User: A lysine just inside the N terminus of a bacterial 3-deoxy-manno-octulosonate-8-phosphatase meets two acidic side chains of an antibody Fv. How do substitutions around this site affect binding?

Target: MIKLIVLDVDGTLTDGKLYVTNLGDEMKAFNVKDGLGITQAISQGKEIAIITGKTSQIVTKRCQELGIKEIHQGIKNKIATLDLILEKYSISYDNVAYMGDDLIDLAVMKKCKLAGAPKDSVEEILNISDFISTKNGGDGAVREFIEYILKKENLWNNVVNHFVPTEQ

Starting Fv: VH: QVQLVQSGAEVKKPGASVKVSCKASGYDFTGYYMHWVRQAPGQRLEWMGDIAPRSGRTGYNQKFKGRVTITRDTSASTAYMELSSLRSEDTAVYYCARERGDYLDSWGQGTLVTVSS VL: DIVMTQSPLSLPVTPGEPASISCRSRQSLQDSDGTSYVAWYLQKPGQSPQLLIYKADNRESGVPDRFSGSGSGTDFTLKISRVEAEDVGVYYCFQYEYYPLTFGGGTKLEIK

Backbone model:
């Protein structure tokens, strides 16, 4: 059973582009379908963690809106961070699904039960992934990954029934 | 030594609620998922749901949707299961069980809940 | 929901003789890692369930070696090589591959 879903941000929850102004403002674009996927995974008892190399208040606010409690930014060693999360929840890599798109994620994804990649991931990530989305990063790849996980565990019908109740 | 000690037997009327407690000792309570399983007289064991005690996140069997609430108090090393809108068919022994390695390795002694008019 | 079908429902056994209990599902309980997530429990009279076997064929610590599990996919078996009087109770298979988690209907082992 997957108990923890770990997501990278840039190139996974986003399209991987840097939007920066001459005044030093930053922008990030998130997909609302990914957002619903995340909140529905949480509603089915899954823990969500963000592990990203960059630090951004935009990411902090987005995670808070979605109910993500494990927000890990400015991370250079993703394995070390994930090891601490696993100890905190007394779970193993056999309980982890991880979606990432680039080489910084490669070593940690190889350790996880389920490695997922957006369609536009680098070749090395695609080659080790158990699930490759039909969508690019920031364009619904995380939503597809979550749907795959919940369907595989027979939980997706609970999500659908919440929005369109079946007669009993 | 792992121990799960449940609250005592209860008798309830239809439409009432019951809250069963499960106090853990002999291990780190926050480090293991806790499950609730019931057994009606002469019936099979039936999984109700679980809780991650550290985060408080829960998963439920949809059979009990809207009627079951699983909670915990980490300072008391205690898990709780509340079942509302009780019916006579909810008469059962209710167990808590600790998860280790994705299976249930330690069980409480059970709590008989009787629902009668 | 995954239905776990046990047979037989009742199993009278002479002490010292072997016993075999079957559990079947319509859907494979084998994960992509090759492991079948099935456990076996014994509920002795008046007691809570106790774990015997996990991951189809792994004996829990402290369980006598006369208990063994086998099978994969859809067909699982619990064997007791020599039944003892203390083995009396109801045996349940349990699947933990899919939600909701489900138990078999039980097999009551009795001494003849």
């Amino acid at each position: 059973m997957i108990k923890l879903i770990v997501l990278d941000v840039d190139g996974t929850l986003t399209d991987g582009k840097l939007y920066v102004t001459n005044l030093g403002d930053e922008m990030k674009a998130f997909n609302v379908k990914d957002g619903l996927g995340i909140t529905q995974a949480i509603s089915q008892g899954k823990e969500i963690a963000i592990i990203t190399g960059k630090t951004s208040q935009i990411v902090t606010k987005r995670c808070q809106e979605l109910g993500i409690k494990e927000i890990h930014q400015g991370i250079k060693n993703k394995i070390a961070t994930l090891d601490l999360i696993l100890e905190k929840y007394s779970i193993s890599y056999d309980n982890v699904a991880y979606m990432g798109d680039d080489l910084i994620d490669l070593a940690v994804m190889k350790k996880c039960k389920l490695a997922g990649a957006p369609k536009d991931s680098v070749e090395e990530i695609l080659n080790i992934s158990d699930f490759i989305s039909t969508k690019n990063g920031g364009d619904g790849a995380v939503r597809e990954f979550i749907e795959y996980i919940l369907k595989k565990e027979n939980l997706w019908n609970n999500v659908v029934n919440h929005f369109v109740p079946t007669e009993q | 030594q792992v121990q799960l000690v449940q609250s005592g037997a209860e008798v309830k009327k239809p439409g009432a609620s019951v809250k069963v407690s499960c106090k853990a000792s002999g291990y780190d309570f926050t480090g293991y998922y806790m499950h609730w399983v019931r057994q009606a007289p002469g019936q099979r064991l039936e999984w109700m749901g679980d809780i991650a005690p550290r985060s408080g996140r829960t998963g439920y069997n949809q059979k009990f949707k809207g009627r079951v609430t699983i909670t915990r108090d980490t300072s008391a090393s205690t898990a709780y299961m509340e079942l509302s809108s009780l019916r006579s068919e909810d008469t059962a022994v209710y167990y808590c069980a600790r998860e280790r390695g994705d299976y249930l390795d330690s069980w409480g002694q059970g709590t008989l809940v009787t629902v009668s008019s | 929901d995954i239905v776990m079908t046990q047979s037989p429902l009742s199993l009278p056994v002479t002490p010292g003789e072997p016993a075999s209990i079957s559990c079947r599902s319509r859907q494979s309980l084998q994960d992509s890692d090759g492991t079948s997530y099935v456990a076996w429990y014994l509920q002795k009279p008046g007691q809570s369930p106790q774990l015997l076997i996990y991951k189809a064929d792994n004996r829990e610590s402290g369980v006598p070696d006369r208990f063994s599990g086998s099978g994969s996919g859809t067909d699982f078996t619990l064997k007791i090589s020599r039944v003892e009087a203390e083995d009396v109770g109801v045996y349940y298979c349990f699947q933990y591959e899919y939600y909701p988690l489900t138990f078999g209907g039980g097999t009551k082992l009795e001494i003849k």

Expert: The structures and binding changes that follow all come from computation, not measurement. That lysine is Lys3, paired with VH Glu99 and VH Asp102. Antibody residues are marked VH or VL and numbered sequentially along each chain; unmarked residues are the target's. Each mutant is compared with the reference, the best design so far.

User: Would you keep or drop a mutant with alanine in place of VH Arg54 and aspartate in place of VL Ser32?

Expert: Keep it as the reference; predicted binding improves. In CDR-H2, VH Ala54 gives up arginine's packing and backbone hydrogen bond at Lys88 but still rests against Tyr89. In CDR-L1, VL Asp32 turns a glancing contact with Lys152 into a salt bridge. Both changes plausibly suit a lysine-rich surface, though their shares are unknown.

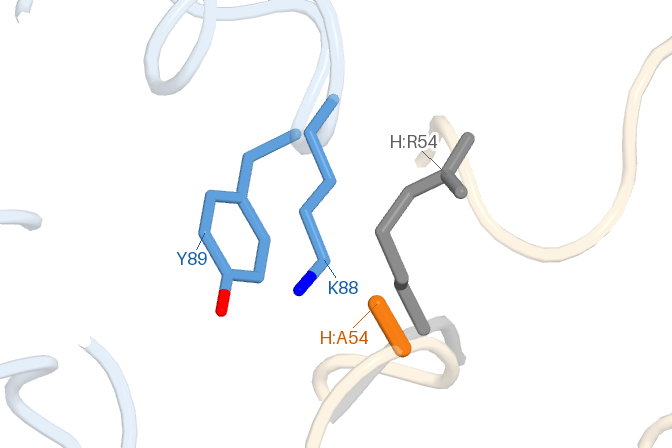
Alanine in place of VH Arg54 beside Lys88 and Tyr89, with the old side chain gray, the new one orange and target residues blue. Dashes in these pictures mark polar contacts in a single prediction; only those that persist from model to model count as bonds in the text.

User: Is the target bound less tightly with tryptophan in place of VH Tyr33, leucine in place of VH Ala52 and asparagine in place of VH Arg57?

Expert: No, more tightly by prediction, so this becomes the reference. VH Trp33 in CDR-H1 retains Lys3 and adds Glu47 and Ile91. VH Leu52 reaches Glu47 and Tyr89, where alanine had no lasting contact. VH Asn57 replaces arginine's Glu47 salt bridge and Gly67 backbone bond with hydrogen bonds to Glu47 and the Lys46 backbone. The added packing may outweigh the losses, which include VH Asp102's bridge to Lys3.

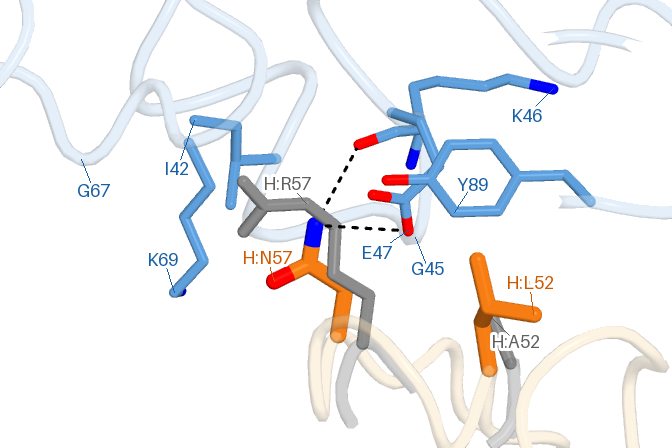
Asparagine in place of VH Arg57 and leucine in place of VH Ala52, near Lys46, Glu47 and Tyr89.

User: Is binding unaffected by phenylalanine in place of VH Gly31, valine in place of VH Leu52 and threonine in place of VL Asp31?

Expert: No, it is predicted to fall sharply. The Fv docks differently: VH Phe31 trades glycine's backbone bond to Ser90 for Tyr148, Lys151 and Lys152, while VH Val52 lies against Asp130. VL Thr31 loses the Lys113 salt bridge.

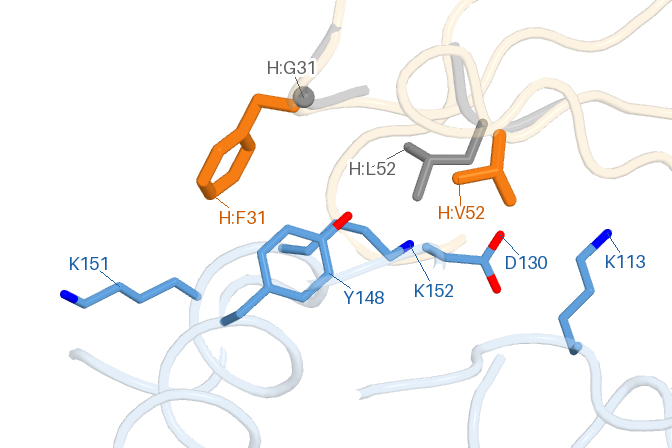
Phenylalanine in place of VH Gly31 and valine in place of VH Leu52, with the old binder overlaid on the new pose near Asp130, Tyr148 and Lys152.

User: Predict target engagement with tyrosine in place of both VH Leu52 and VL Lys55.

Expert: Probably much weaker, and no reliable pose emerges. Tyrosine may be too bulky where leucine fits against Glu47 and Tyr89. VL Lys55 in CDR-L2 only grazes Asp94, but its replacement could also contribute.

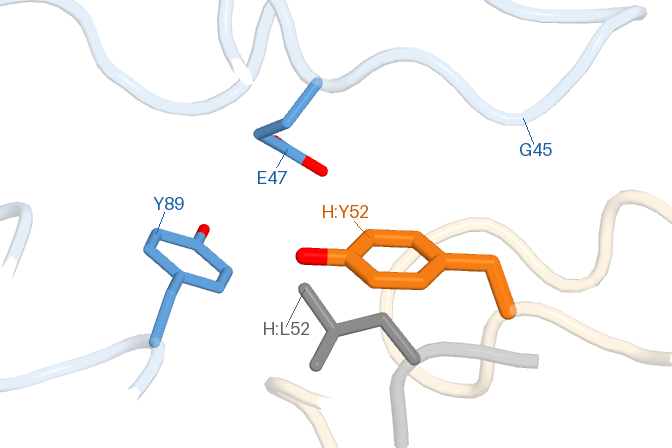
Tyrosine in place of VH Leu52, with Gly45, Glu47 and Tyr89.

User: How do proline in place of VH Asp102 and serine in place of VL Tyr96 affect recognition?

Expert: Predicted recognition suffers. Proline in CDR-H3 cannot make aspartate's hydrogen bond to Asn95, and VL Tyr37 loses one to Lys113, which together may explain the decline. VL Ser96, like the tyrosine, only brushes Met1.

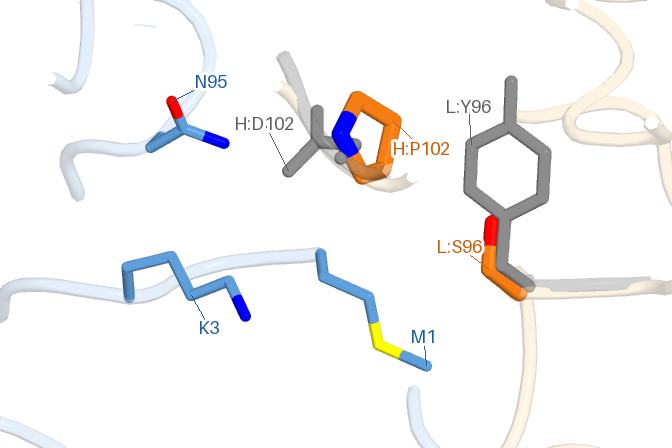
Proline in place of VH Asp102 and serine in place of VL Tyr96, with Met1, Lys3 and Asn95.

User: Assume proline in place of VL Asp32 and aspartate in place of VL Leu101. Does predicted binding drop?

Expert: Yes, steeply. The Lys152 salt bridge disappears, as does VH Asn57's packing on Glu47. VL residue 101 stays marginal to Met1, though a charge in this normally hydrophobic position may be costly too.

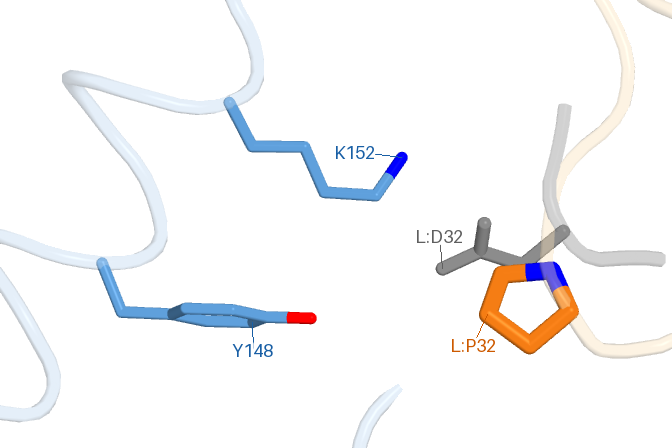
Proline in place of VL Asp32, with Tyr148 and Lys152.

User: Keep or drop lysine in place of VH Gly31 with asparagine in place of VL Tyr99?

Expert: Drop it; predicted binding suffers greatly. VL Asn99 in CDR-L3 retains backbone bonds to Glu153 and Asn154 and contact with Leu155, but loses the ring's packing on Met1 and Glu153. VH Lys31 swaps the Ser90 bond for a salt bridge to Glu87, and VH Asp102 regains Lys3. These ion pairs apparently cannot compensate.

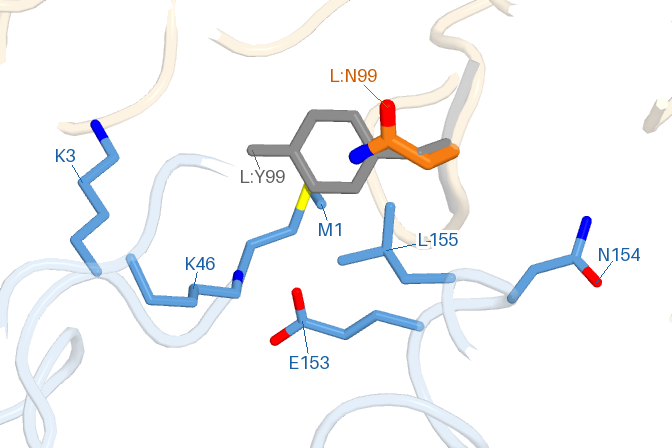
Asparagine in place of VL Tyr99, with Met1, Glu153, Asn154 and Leu155.

User: Is the target held less tightly with lysine in place of VH Tyr32 and phenylalanine in place of VL Tyr99?

Expert: Yes, far less tightly in the model. VL Phe99 keeps Met1, Leu155 and the backbone bonds but stops packing on Glu153. VH Lys32 adds a hydrogen bond to its Ser90 contact, yet neighbouring VH Trp33 loses Glu47 and Ile91. Either packing loss could be responsible.

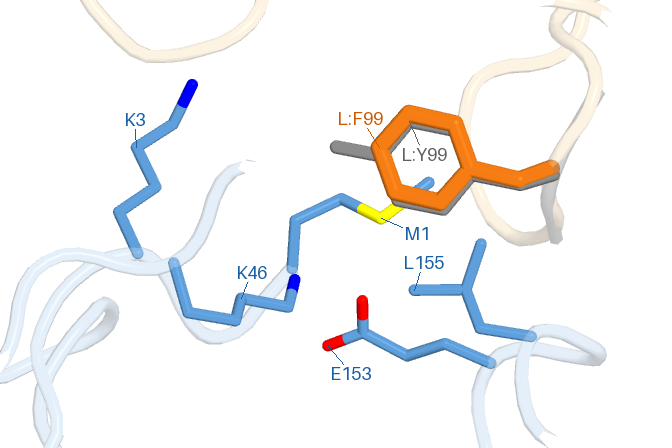
Phenylalanine in place of VL Tyr99, with Met1, Glu153 and Leu155.

User: Is it true that tyrosine in place of VH Asp102 and isoleucine in place of VL Tyr37 leave binding unchanged?

Expert: No, a large drop is predicted, with no trustworthy pose. The original side chains hydrogen-bond to Asn95 and Lys113 respectively, so losing both polar contacts is a possible cause.

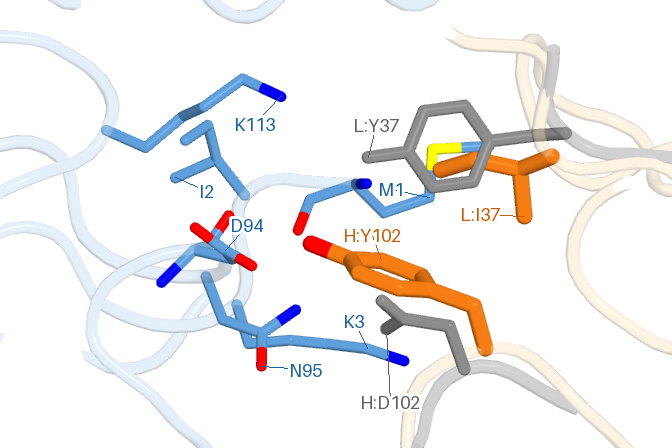
Tyrosine in place of VH Asp102 and isoleucine in place of VL Tyr37, overlaid on the reference pose near Asn95 and Lys113.

User: Predict engagement with arginine in place of VH Gly31, lysine in place of VH Glu99 and arginine in place of VL Tyr99.

Expert: Probably far weaker, with the Fv's placement uncertain. Reversing the charge of VH Glu99 would make its Lys3 salt bridge repulsive, while the arginines disturb the positions contacting Ser90 and Met1.

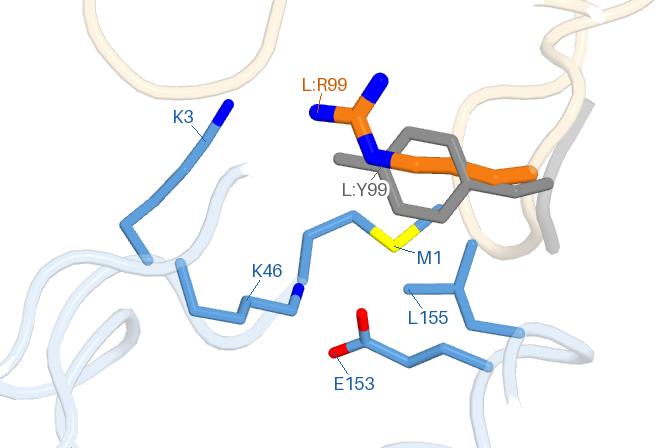
Arginine in place of VL Tyr99, overlaid on the reference pose near Met1, Glu153 and Leu155.

User: What happens to recognition with serine in place of VH Ala54, histidine in place of VL Lys55 and phenylalanine in place of VL Glu97?

Expert: It is predicted to suffer badly, and no dependable pose is found. VH Ala54 rests on Tyr89, which may prefer a nonpolar neighbour. Both VL residues hardly reach the target, so the contacts do not explain so large a loss.

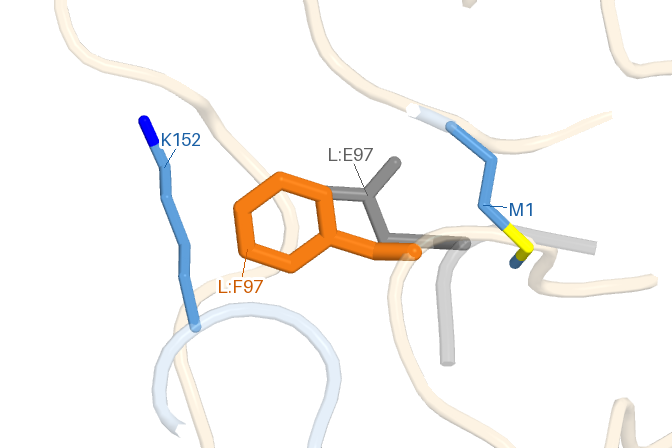
Phenylalanine in place of VL Glu97, with Met1 and Lys152.

User: Assume alanine in place of VH Thr58 and arginine in place of VL Glu97. Is binding predicted to drop?

Expert: No, it is predicted to rise, making this the reference. VH Ala58 loses a backbone bond to Gly45, and VL Arg97, like glutamate, only skims Met1 and Glu153. VH Ser55 regains a backbone bond to Lys69, lost earlier, while VL Tyr37 loses its bond to Lys113. These contacts leave the gain unexplained.

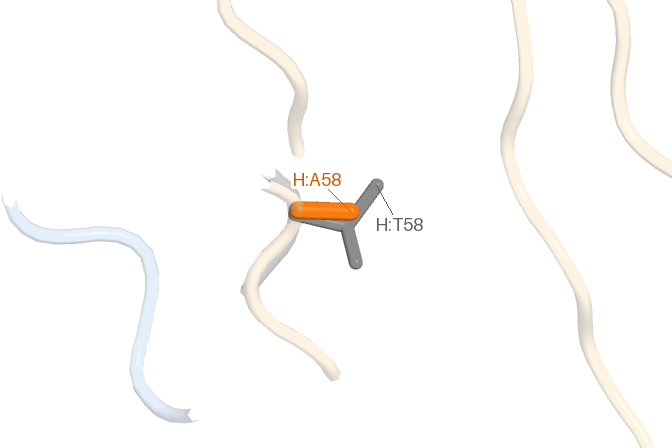
Alanine in place of VH Thr58, with no target residue close enough to draw.

User: Would you keep tryptophan in place of VH Gly31, aspartate in place of VL Arg97 and glutamine in place of VL Tyr98?

Expert: Drop it; predicted binding suffers. VH Trp31 exchanges the Ser90 bond for packing on Lys88 and Tyr89, while VH Ala54 loses Tyr89. VL Gln98 preserves contact with Glu153 and Asn154, and VL Asp97 remains peripheral. VH Asp102 now approaches Asp94, a repulsion that may offset VL Asp31's new bridge to Lys152.

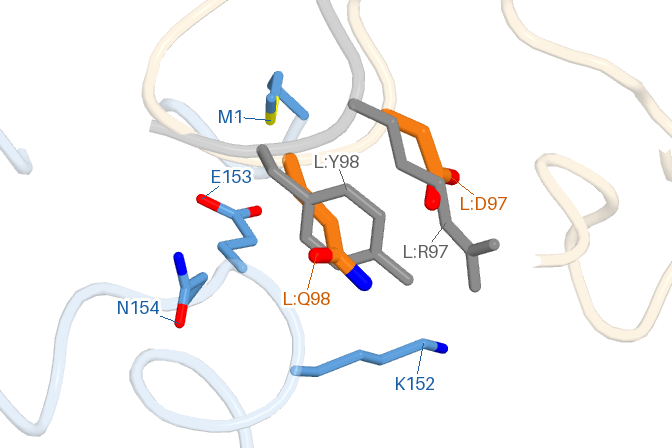
Glutamine in place of VL Tyr98 and aspartate in place of VL Arg97, with Met1, Glu153 and Asn154.

User: Is the target bound less tightly with histidine in place of VH Tyr32 and alanine in place of VL Tyr99?

Expert: Yes, the prediction is weaker binding. VH His32 adds a hydrogen bond to Ser90, but VL Ala99 loses packing on Met1 and Glu153. Its backbone bonds survive, suggesting that the tyrosine side chain itself matters.

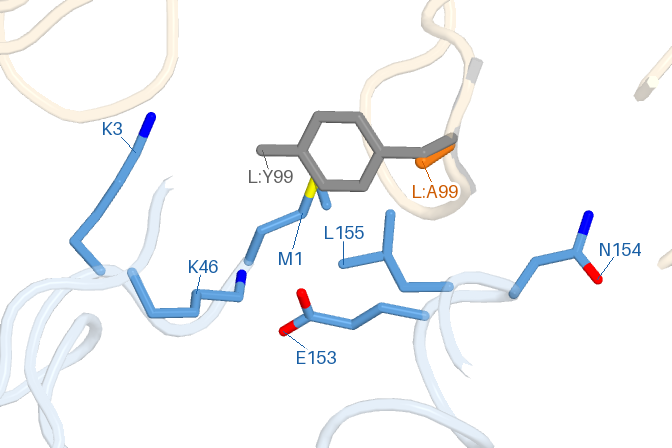
Alanine in place of VL Tyr99, with Met1, Glu153, Asn154 and Leu155.

User: Is binding unaffected by valine in place of VL Tyr37 and serine in place of VL Leu101?

Expert: No, predicted binding drops. VL Val37 loses faint contacts with Met1 and Lys113, and VL Ser101 remains marginal. VL Tyr96 gains Met1 and Lys3, but VL Asp33 nears the like-charged Asp94. The smaller side chains may support the loops less well.

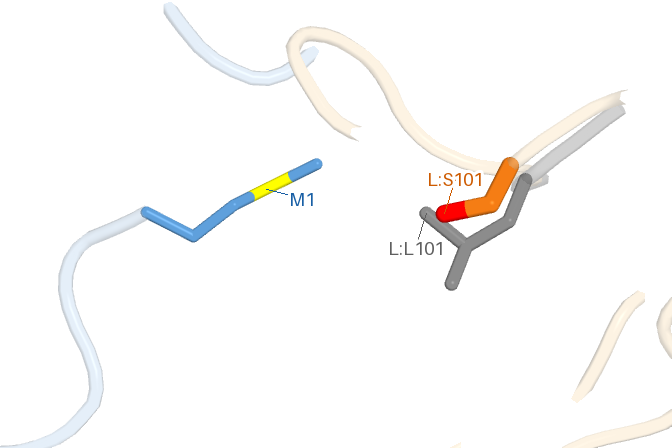
Serine in place of VL Leu101, with Met1.

User: Predict engagement with glutamine in place of VH Tyr32 and phenylalanine in place of VL Tyr37.

Expert: Probably weaker. VH Gln32 hydrogen-bonds to Ser90, but VH Gly31 loses its own bond there, so this looks like an exchange with little to gain. VL Phe37 still grazes Met1 but no longer Lys113.

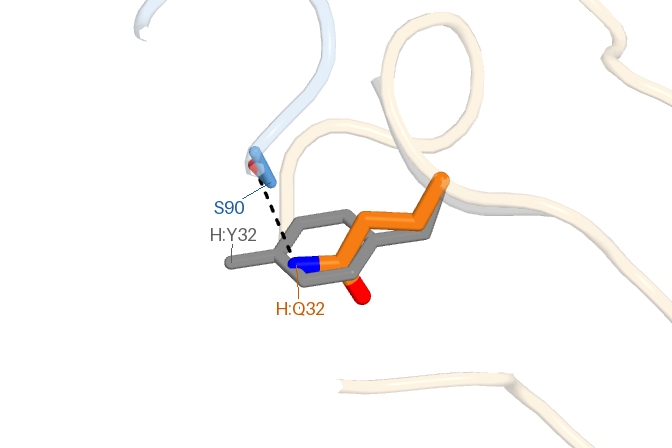
Glutamine in place of VH Tyr32, with Ser90.

User: Which design is best overall?

Expert: The one carrying VH Trp33, VH Leu52, VH Ala54, VH Asn57, VH Ala58, VL Asp32 and VL Arg97. It has a confidently modelled interface and is predicted to bind far better than the starting Fv.

Final Fv: VH: QVQLVQSGAEVKKPGASVKVSCKASGYDFTGYWMHWVRQAPGQRLEWMGDILPASGNAGYNQKFKGRVTITRDTSASTAYMELSSLRSEDTAVYYCARERGDYLDSWGQGTLVTVSS VL: DIVMTQSPLSLPVTPGEPASISCRSRQSLQDDDGTSYVAWYLQKPGQSPQLLIYKADNRESGVPDRFSGSGSGTDFTLKISRVEAEDVGVYYCFQYRYYPLTFGGGTKLEIK

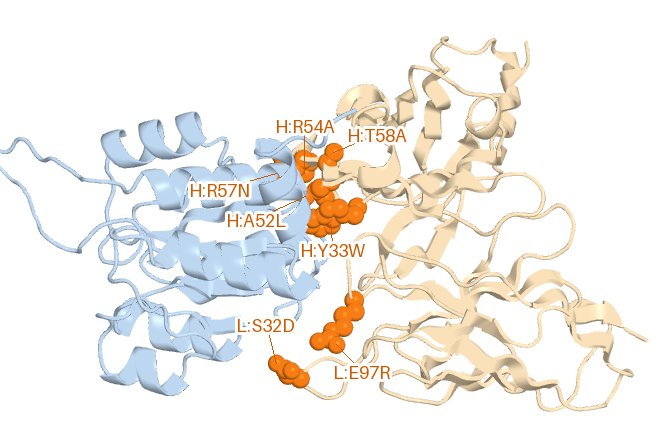
The final complex, with the target pale blue, the binder pale orange and substituted side chains as orange spheres.

User: What does this target want from a binder?

Expert: The predictions favor acids facing its lysines: VH Glu99 at Lys3, VL Asp31 and VL Asp33 at Lys113, and VL Asp32 at Lys152. Around Glu47, Tyr89 and Ile91, they favor packing from aromatic VH Trp33, medium-sized VH Leu52 and small VH Ala54. Short polar side chains supply hydrogen bonds, from VH Ser55 and VH Asn57 to Glu47 and from VH Asp102 to Asn95. VL Tyr99 covers Met1, Glu153 and Leu155, while VH Gly31 and VH Tyr32 hold Ser90.

They disfavor large side chains at VH position 31, replacing VH Tyr32, VL Tyr37 or VL Tyr99, removing the interface acids, and crowding Asp94 with negative charge. Every mutant combines substitutions, so each single-position preference remains an inference.